Student: Here is the starting minibinder: NKEIEKLIKEIEKKLRKIKSPYREALYVLFYAVIRYGRKYPKKGKNYKKIIKALKEFEKILDEALPKGDKEALRALKRLFRRLLFP

Its target is a bacterial histidine triad (HIT) protein: MELHPQLAADCHELGRWPEGTLLLHKNAAVRWFILVPDTDATDLLDALPALQQNLLARCTAISKVLKEDLSYPKVNFGAIGNVVPQLHLHVIGRHQNDPCWPAPVWGHLQESREYEAAEVEGLKELFASRHRLLVDR

The two are predicted to dock like this:
Amino acid sequence: MELHPQLAADCHELGRWPEGTLLLHKNAAVRWFILVPDTDATDLLDALPALQQNLLARCTAISKVLKEDLSYPKVNFGAIGNVVPQLHLHVIGRHQNDPCWPAPVWGHLQESREYEAAEVEGLKELFASRHRLLVDR
Amino acid sequence: NKEIEKLIKEIEKKLRKIKSPYREALYVLFYAVIRYGRKYPKKGKNYKKIIKALKEFEKILDEALPKGDKEALRALKRLFRRLLFP
């Protein structure tokens, strides 16, 4: 399944699981992961129960990286899809000093920072090592 | 490789004690060092290169952490650049 052009434009691709592709939103001001499932379903709640369960397990793995490895105290989870209809699940690390706390990142994130290549490569390796994400060479 | 796994576990233990906001940057830089060692092997020397980099990472981390997390990050960024572009 092809990645929607807007997601490809807005994100670094970190790697793949059997269930879908793990992306990193390009704005490094907030740790913003996006899981894009390999499905033609457009809403998570319409997906088959087995797929829902597998997707939530992967989102839990992302949450564990955020909380256990990177020490984020809070994770936001959501799926919106009003602009990009391809199903994509947000898993976002949050803390009281981030740029838009307590607001959600949508419509409220005014700061922008780019990732350095080392940061993206480090995140790829962390997911590959801890959660068997398939990463490029 | 058992030595690589042991070094990673030892360094992770130290990194897990660091307070935010510098913990994330140090943790991710540590994994960037691991990835570059695995991604760009020279024939027959990949595991020795990784072991050397991890030992140097740990040495600098131990020396710099008492001086502050920001100093540790700066020192380890310099290590990263030096190891990849000697």
């Amino acid at each position: 399944m092809e990645l929607h052009p807007q997601l490809a434009a807005d994100c670094h691709e970190l790697g793949r699981w059997p269930e879908g592709t793990l992306l990193l939103h390009k704005n490094a001001a907030v740790r913003w992961f996006i899981l894009v499932p390999d499905t033609d379903a457009t809403d998570l709640l319409d997906a088959l129960p087995a797929l829902q369960q597998n997707l939530l397990a992967r989102c839990t793995a992302i949450s564990k990286v955020l909380k256990e490895d990177l020490s984020y105290p809070k994770v936001n989870f959501g799926a919106i899809g009003n602009v990009v209809p391809q199903l994509h699940l947000h898993v976002i690390g949050r803390h009281q000093n981030d740029p838009c706390w307590p607001a959600p990142v949508w419509g409220h994130l005014q700061e922008s920072r780019e990732y350095e290549a080392a940061e993206v490569e480090g995140l790829k390796e962390l997911f590959a090592s801890r959660h068997r994400l398939l990463v490029d060479r | 490789n058992k030595e690589i796994e042991k070094l990673i576990k030892e360094i992770e233990k130290k990194l897990r004690k660091i307070k935010s906001p510098y913990r994330e940057a140090l943790y991710v830089l540590f994994y960037a060092v691991i990835r570059y060692g695995r991604k760009y092997p020279k024939k027959g020397k990949n595991y020795k290169k990784i072991i050397k980099a991890l030992k140097e990472f740990e040495k600098i981390l131990d020396e710099a952490l008492p001086k502050g997390d920001k100093e540790a990050l700066r020192a380890l960024k310099r290590l990263f650049r030096r190891l990849l572009f000697p």

How do they fit together?

Tutor: The binder lays its second helix along the target's helical stretch from A118 to R130 and reaches target L70, Y72 and R31, with help from its first and fourth helices. All structures and outcomes here are computed predictions, untested by experiment. Each mutant is compared with the baseline, the best design so far.

Student: What does E24L+R35Y+Y36H+K39E do? Binder E24 forms a salt bridge with target R31, binder R35 and K39 both pair with target E121, and binder Y36 has no steady partner.

Tutor: It brings a large predicted loss, with no reliable placement on the target. Lost charge pairing may contribute, but the substitutions cannot be separated.

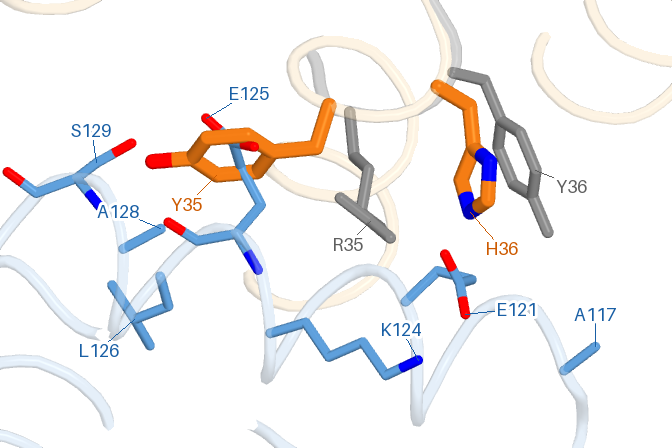
R35Y and Y36H overlaid on the baseline pose near target E121, K124 and E125, with old side chains gray, new ones orange and target residues blue. Only one of the repeated predictions is pictured each time, with dashes for its possible hydrogen bonds; a bond that most other predictions lack is treated as absent in the text.

Student: And E24A alone? Besides its salt bridge, that glutamate touches target L70 and hydrogen-bonds to target Y72.

Tutor: The predicted loss is large, and the pose becomes uncertain. Alanine can supply neither polar interaction, suggesting that they anchor the binder.

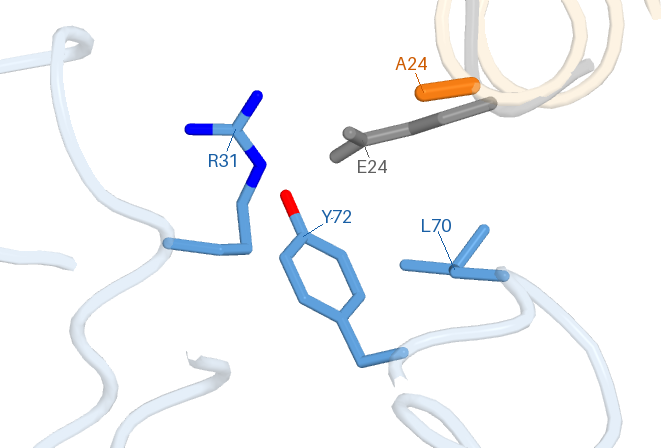
E24A overlaid on the baseline pose near target R31, L70 and Y72.

Student: What about E24D+Y27T+Y31V+Y36R? Binder Y27 grazes target D69 and L70, while binder Y31 covers target G122, E125 and L126.

Tutor: Another large predicted loss, without a dependable pose. Aspartate keeps the charge but may fall short of target R31, and the smaller replacements for tyrosine may sacrifice packing.

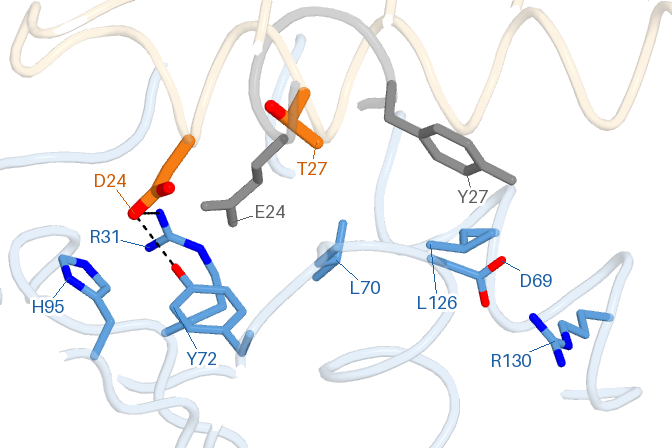
E24D and Y27T near target R31, D69, L70 and Y72.

Student: Consider R16N+V28F+R35Q+K39R. Binder R16 pairs with target D69, and binder V28 rests against target E119, G122 and L123.

Tutor: The result is a large predicted loss, with no clear docking arrangement. Phenylalanine might crowd the target helix, though salt bridges are removed too.

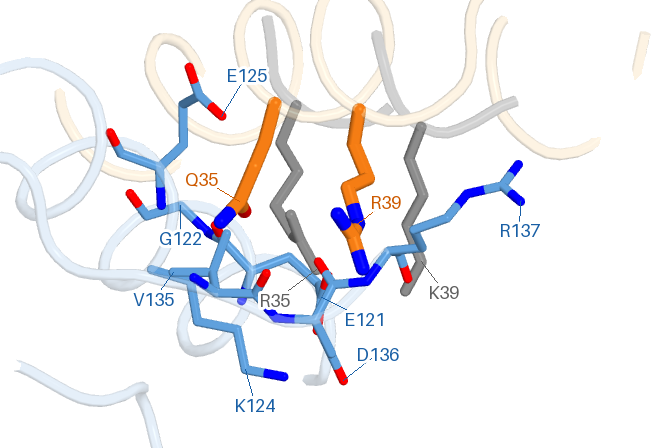
R35Q and K39R overlaid on the baseline pose near target E121, D136 and R137.

Student: How does E24L+Y31F+R35I+Y36F fare? It changes side chains facing target R31, G122 and E121.

Tutor: It suffers a large predicted loss and cannot be placed reliably. Removing binder E24 could be enough, so we learn little about the rest.

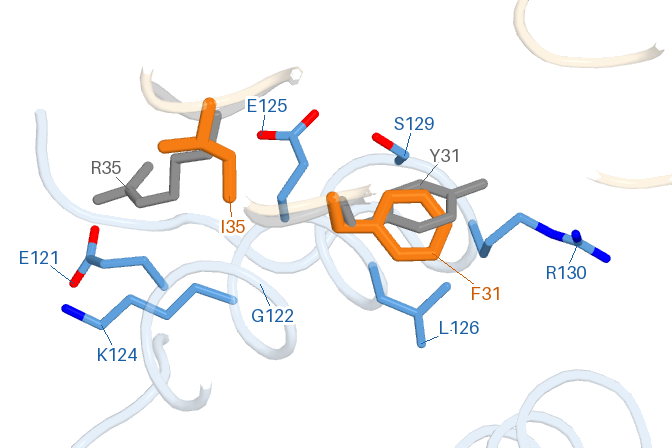
R35I and Y31F overlaid on the baseline pose near target E121, G122 and E125.

Student: And R23E+V28Y+Y31G+K39H? Binder R23 hydrogen-bonds to the target's S71 and D69 backbone.

Tutor: A large loss is predicted, and the geometry is unresolved. Glycine removes a packing ring and tends to destabilize helices, one of several possible causes.

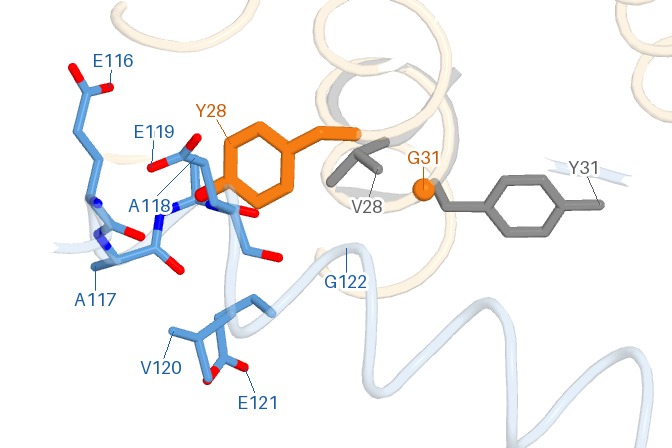
V28Y and Y31G overlaid on the baseline pose near target A118, E119 and G122.

Student: What about V28L, at the valine touching target E119, G122 and L123?

Tutor: That gives a predicted gain and becomes the baseline. Leucine keeps target E119 and L123 and reaches target L70, which binder E24 stops touching. Its extra length probably suits this hydrophobic patch.

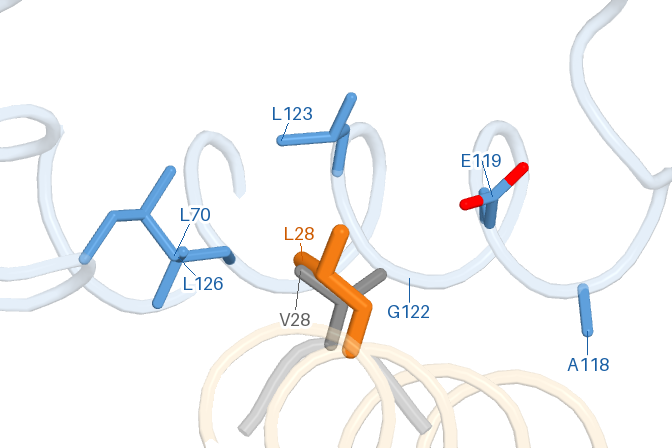
V28L near target L70, E119 and L123.

Student: From there, what does Y27M+L28I+R35F+F80H do? Binder Y27 now touches target D69 and L126 and hydrogen-bonds to target R130; binder F80 sits on target A118.

Tutor: The prediction is essentially unchanged, so the baseline stays. Methionine reaches target L70 as isoleucine leaves it, and histidine retains target A118. Phenylalanine lies against target E121, K124, E125 and R137, perhaps offsetting the lost salt bridges to E121.

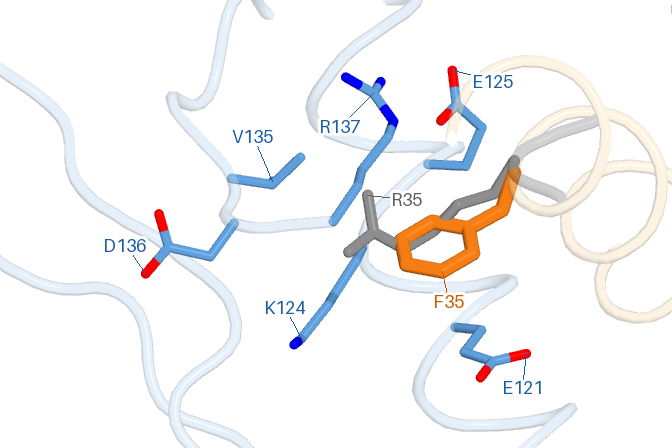
R35F near target E121, K124, E125 and R137.

Student: And E12L+L28I+K42R+K77Y? Binder E12 pairs with target R130 and binder K77 with target E116, while binder K42 lacks a steady contact.

Tutor: This is a predicted loss. Tyrosine hydrogen-bonds to target E119, but binder L12 disengages and binder R16 loses its bridge to target D69. Weaker attachment of the first helix may be responsible.

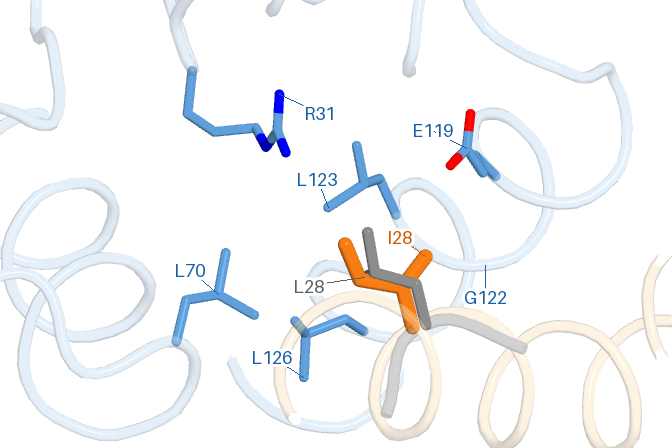
L28I near target L70, E119, G122 and L123.

Student: Take L28I+Y31G+A32V+K59R. Binder A32 nestles against target A118 and E121; binder K59 has no regular partner.

Tutor: A large predicted loss follows, with no trustworthy pose. Both mutants containing Y31G fare this way, which points toward the missing ring without isolating it.

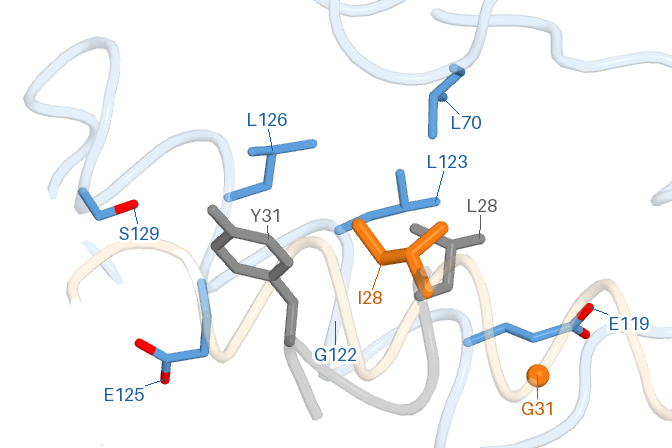
L28I and Y31G near target L70, G122, E125 and L126.

Student: What about E24L by itself, opposite target R31 and Y72?

Tutor: The predicted loss is large. Leucine touches target L70 but gives up the salt bridge and hydrogen bond. Together with E24A, this suggests that hydrophobic packing cannot replace the carboxylate.

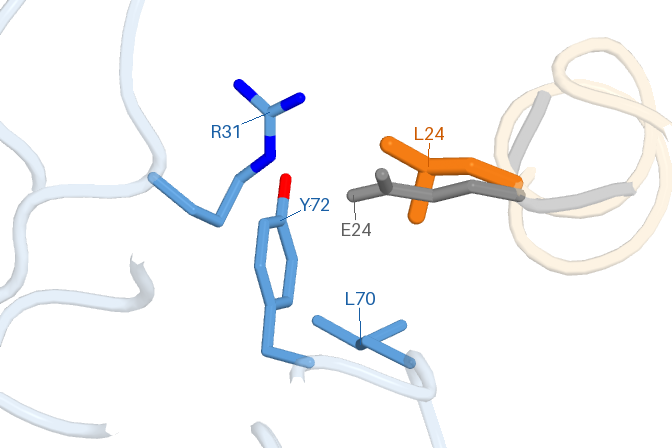
E24L near target R31, L70 and Y72.

Student: And L84N, in a binder loop with no steady target contact?

Tutor: It produces a large predicted loss. Asparagine makes no steady contact either, and although binder R16 loses a hydrogen bond to the target's E68 backbone, the contacts hardly explain so large an effect.

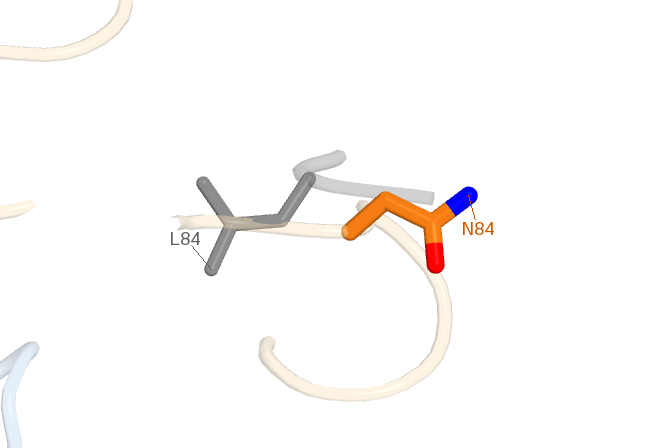
L84N, with no target residue close enough to draw.

Student: How about L28I+Y31H+R35F+F80Q? All face the target helix, and binder Y31 also hydrogen-bonds to target R130 in this baseline.

Tutor: A loss is predicted. Histidine keeps the tyrosine's packing partners but not that bond, and glutamine still touches target A118. Since L28I and R35F also occur in a neutral mutant, Y31H or F80Q may be responsible, though that mutant has Y27M too.

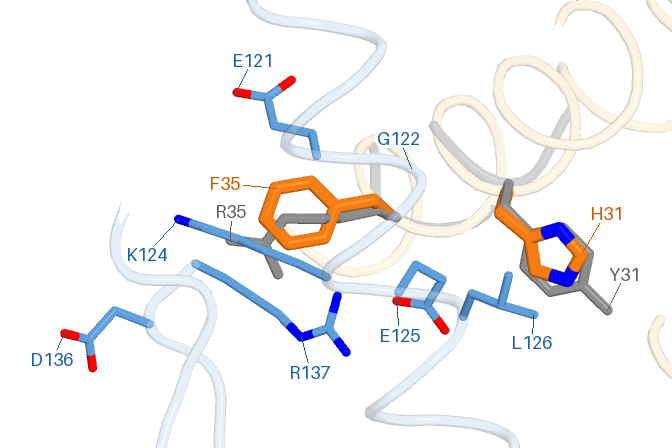
R35F and Y31H near target E121, G122, E125 and R137.

Student: What of R23Q+Y27D+Y40D+F80V? Binder Y40 only brushes target R137, while the others contact target S71, D69 and A118, respectively.

Tutor: It shows a large predicted loss and no settled pose. Repulsion between binder D27 and target D69 is one plausible contributor.

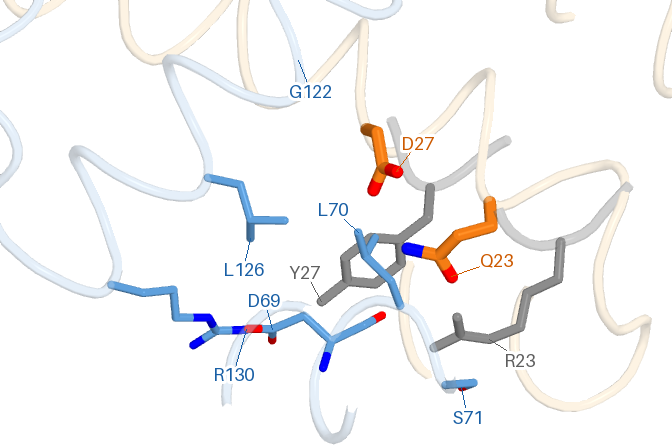
Y27D and R23Q overlaid on the baseline pose near target D69, S71 and R130.

Student: And E12Q? That glutamate pairs with target R130 but also lies near the negative target D69.

Tutor: The outcome is a predicted loss. Glutamine holds no steady contact, and binder Y27 loses target L126 and R130. As with the E12L mutant, the salt bridge seems worth more than relief from repulsion.

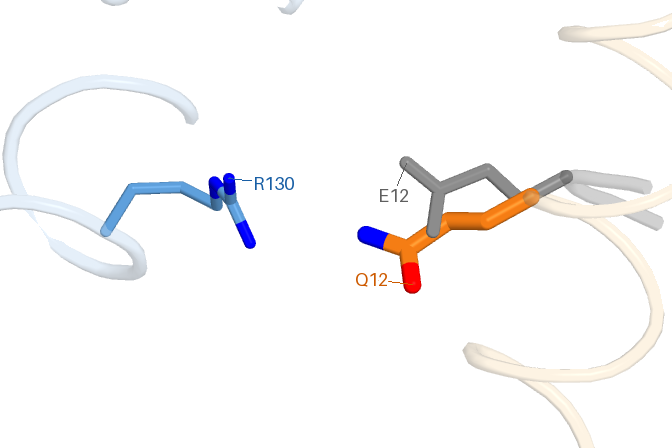
E12Q near target R130.

Student: What does I34V do, where isoleucine leans on target E125?

Tutor: It gives a predicted loss. Valine touches the same residue, so the contacts leave this unexplained; the smaller side chain may fit less snugly.

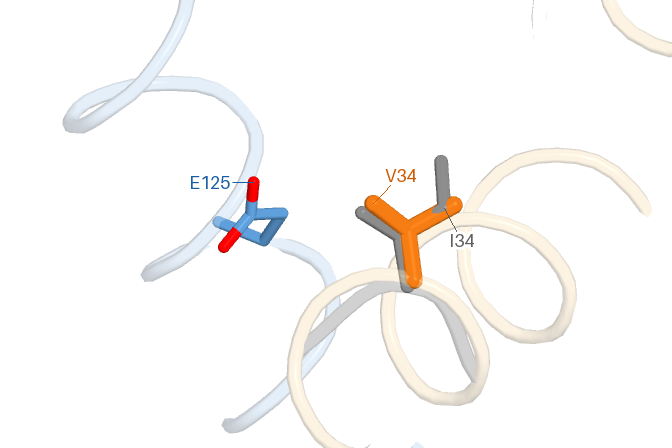
I34V near target E125.

Student: And K42A, at the loop lysine without a steady target partner?

Tutor: No real change is predicted, and the baseline stands. Alanine has no partner either, so this side chain probably matters little.

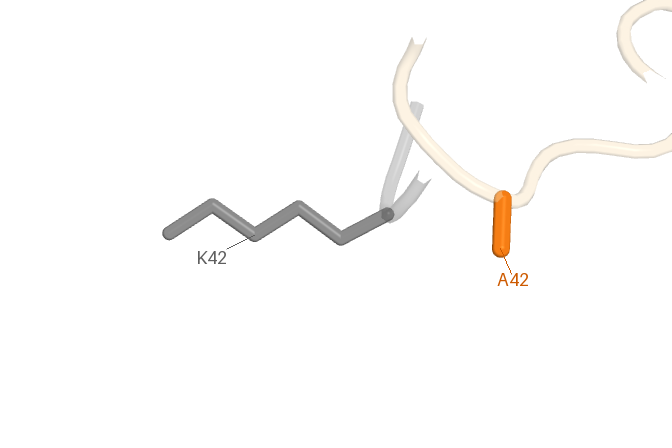
K42A with the old binder overlaid on the new pose and no target residue close enough to draw.

Student: What about Y27M+R35F+Y36Q+L84N? Binder Y27 bonds to target R130 and binder R35 to target E121, while the other positions lack steady contacts.

Tutor: This is a predicted gain, and it becomes the baseline. Methionine meets target L70, phenylalanine spreads over target E121, K124, E125 and R137, and glutamine hydrogen-bonds to target E121. The ring may suit the carbon-rich stems of those charged side chains, with glutamine partly replacing the lost salt bridges. No substitution earns individual credit, and the contacts do not explain why L84N is tolerated here.

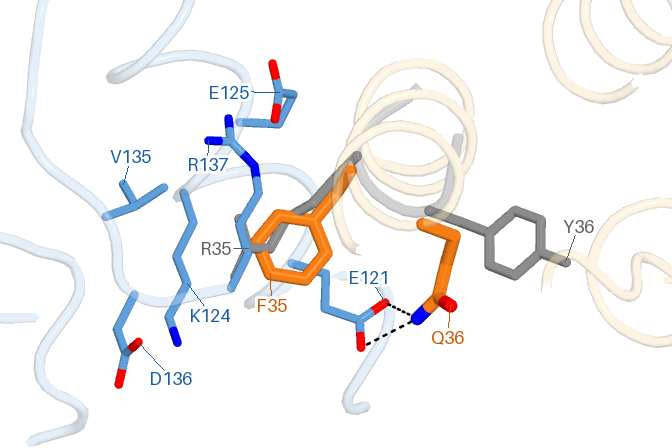
R35F and Y36Q near target E121, K124, E125 and R137.

Student: Which design comes out best overall?

Tutor: The one carrying Y27M+V28L+R35F+Y36Q+L84N, a large predicted gain over the start with a confidently modelled interface: NKEIEKLIKEIEKKLRKIKSPYREALMLLFYAVIFQGRKYPKKGKNYKKIIKALKEFEKILDEALPKGDKEALRALKRLFRRLNFP

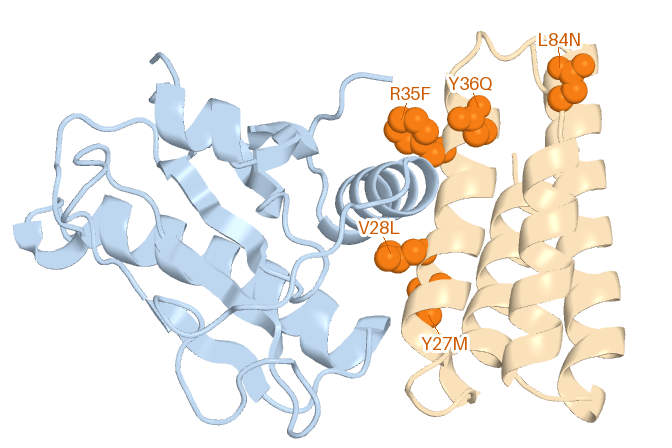
The final complex, with the target pale blue, the binder pale orange and side chains that differ from the start as orange spheres.

Student: So what does this target want from a binder?

Tutor: The predictions favor glutamate at binder position 24 for target R31 and Y72, and at binder position 12 for target R130. They prefer leucine to valine at binder 28, against target L70 and L123, and isoleucine to valine at binder 34, against target E125. With evidence only from combinations, they also favor keeping binder Y31 over target G122 and adding binder M27, F35 and Q36 for packing and a hydrogen bond to target E121.

They argue against neutralizing either glutamate or introducing L84N alone and, less certainly, against aromatic rings at binder 28 or small residues at binder 31.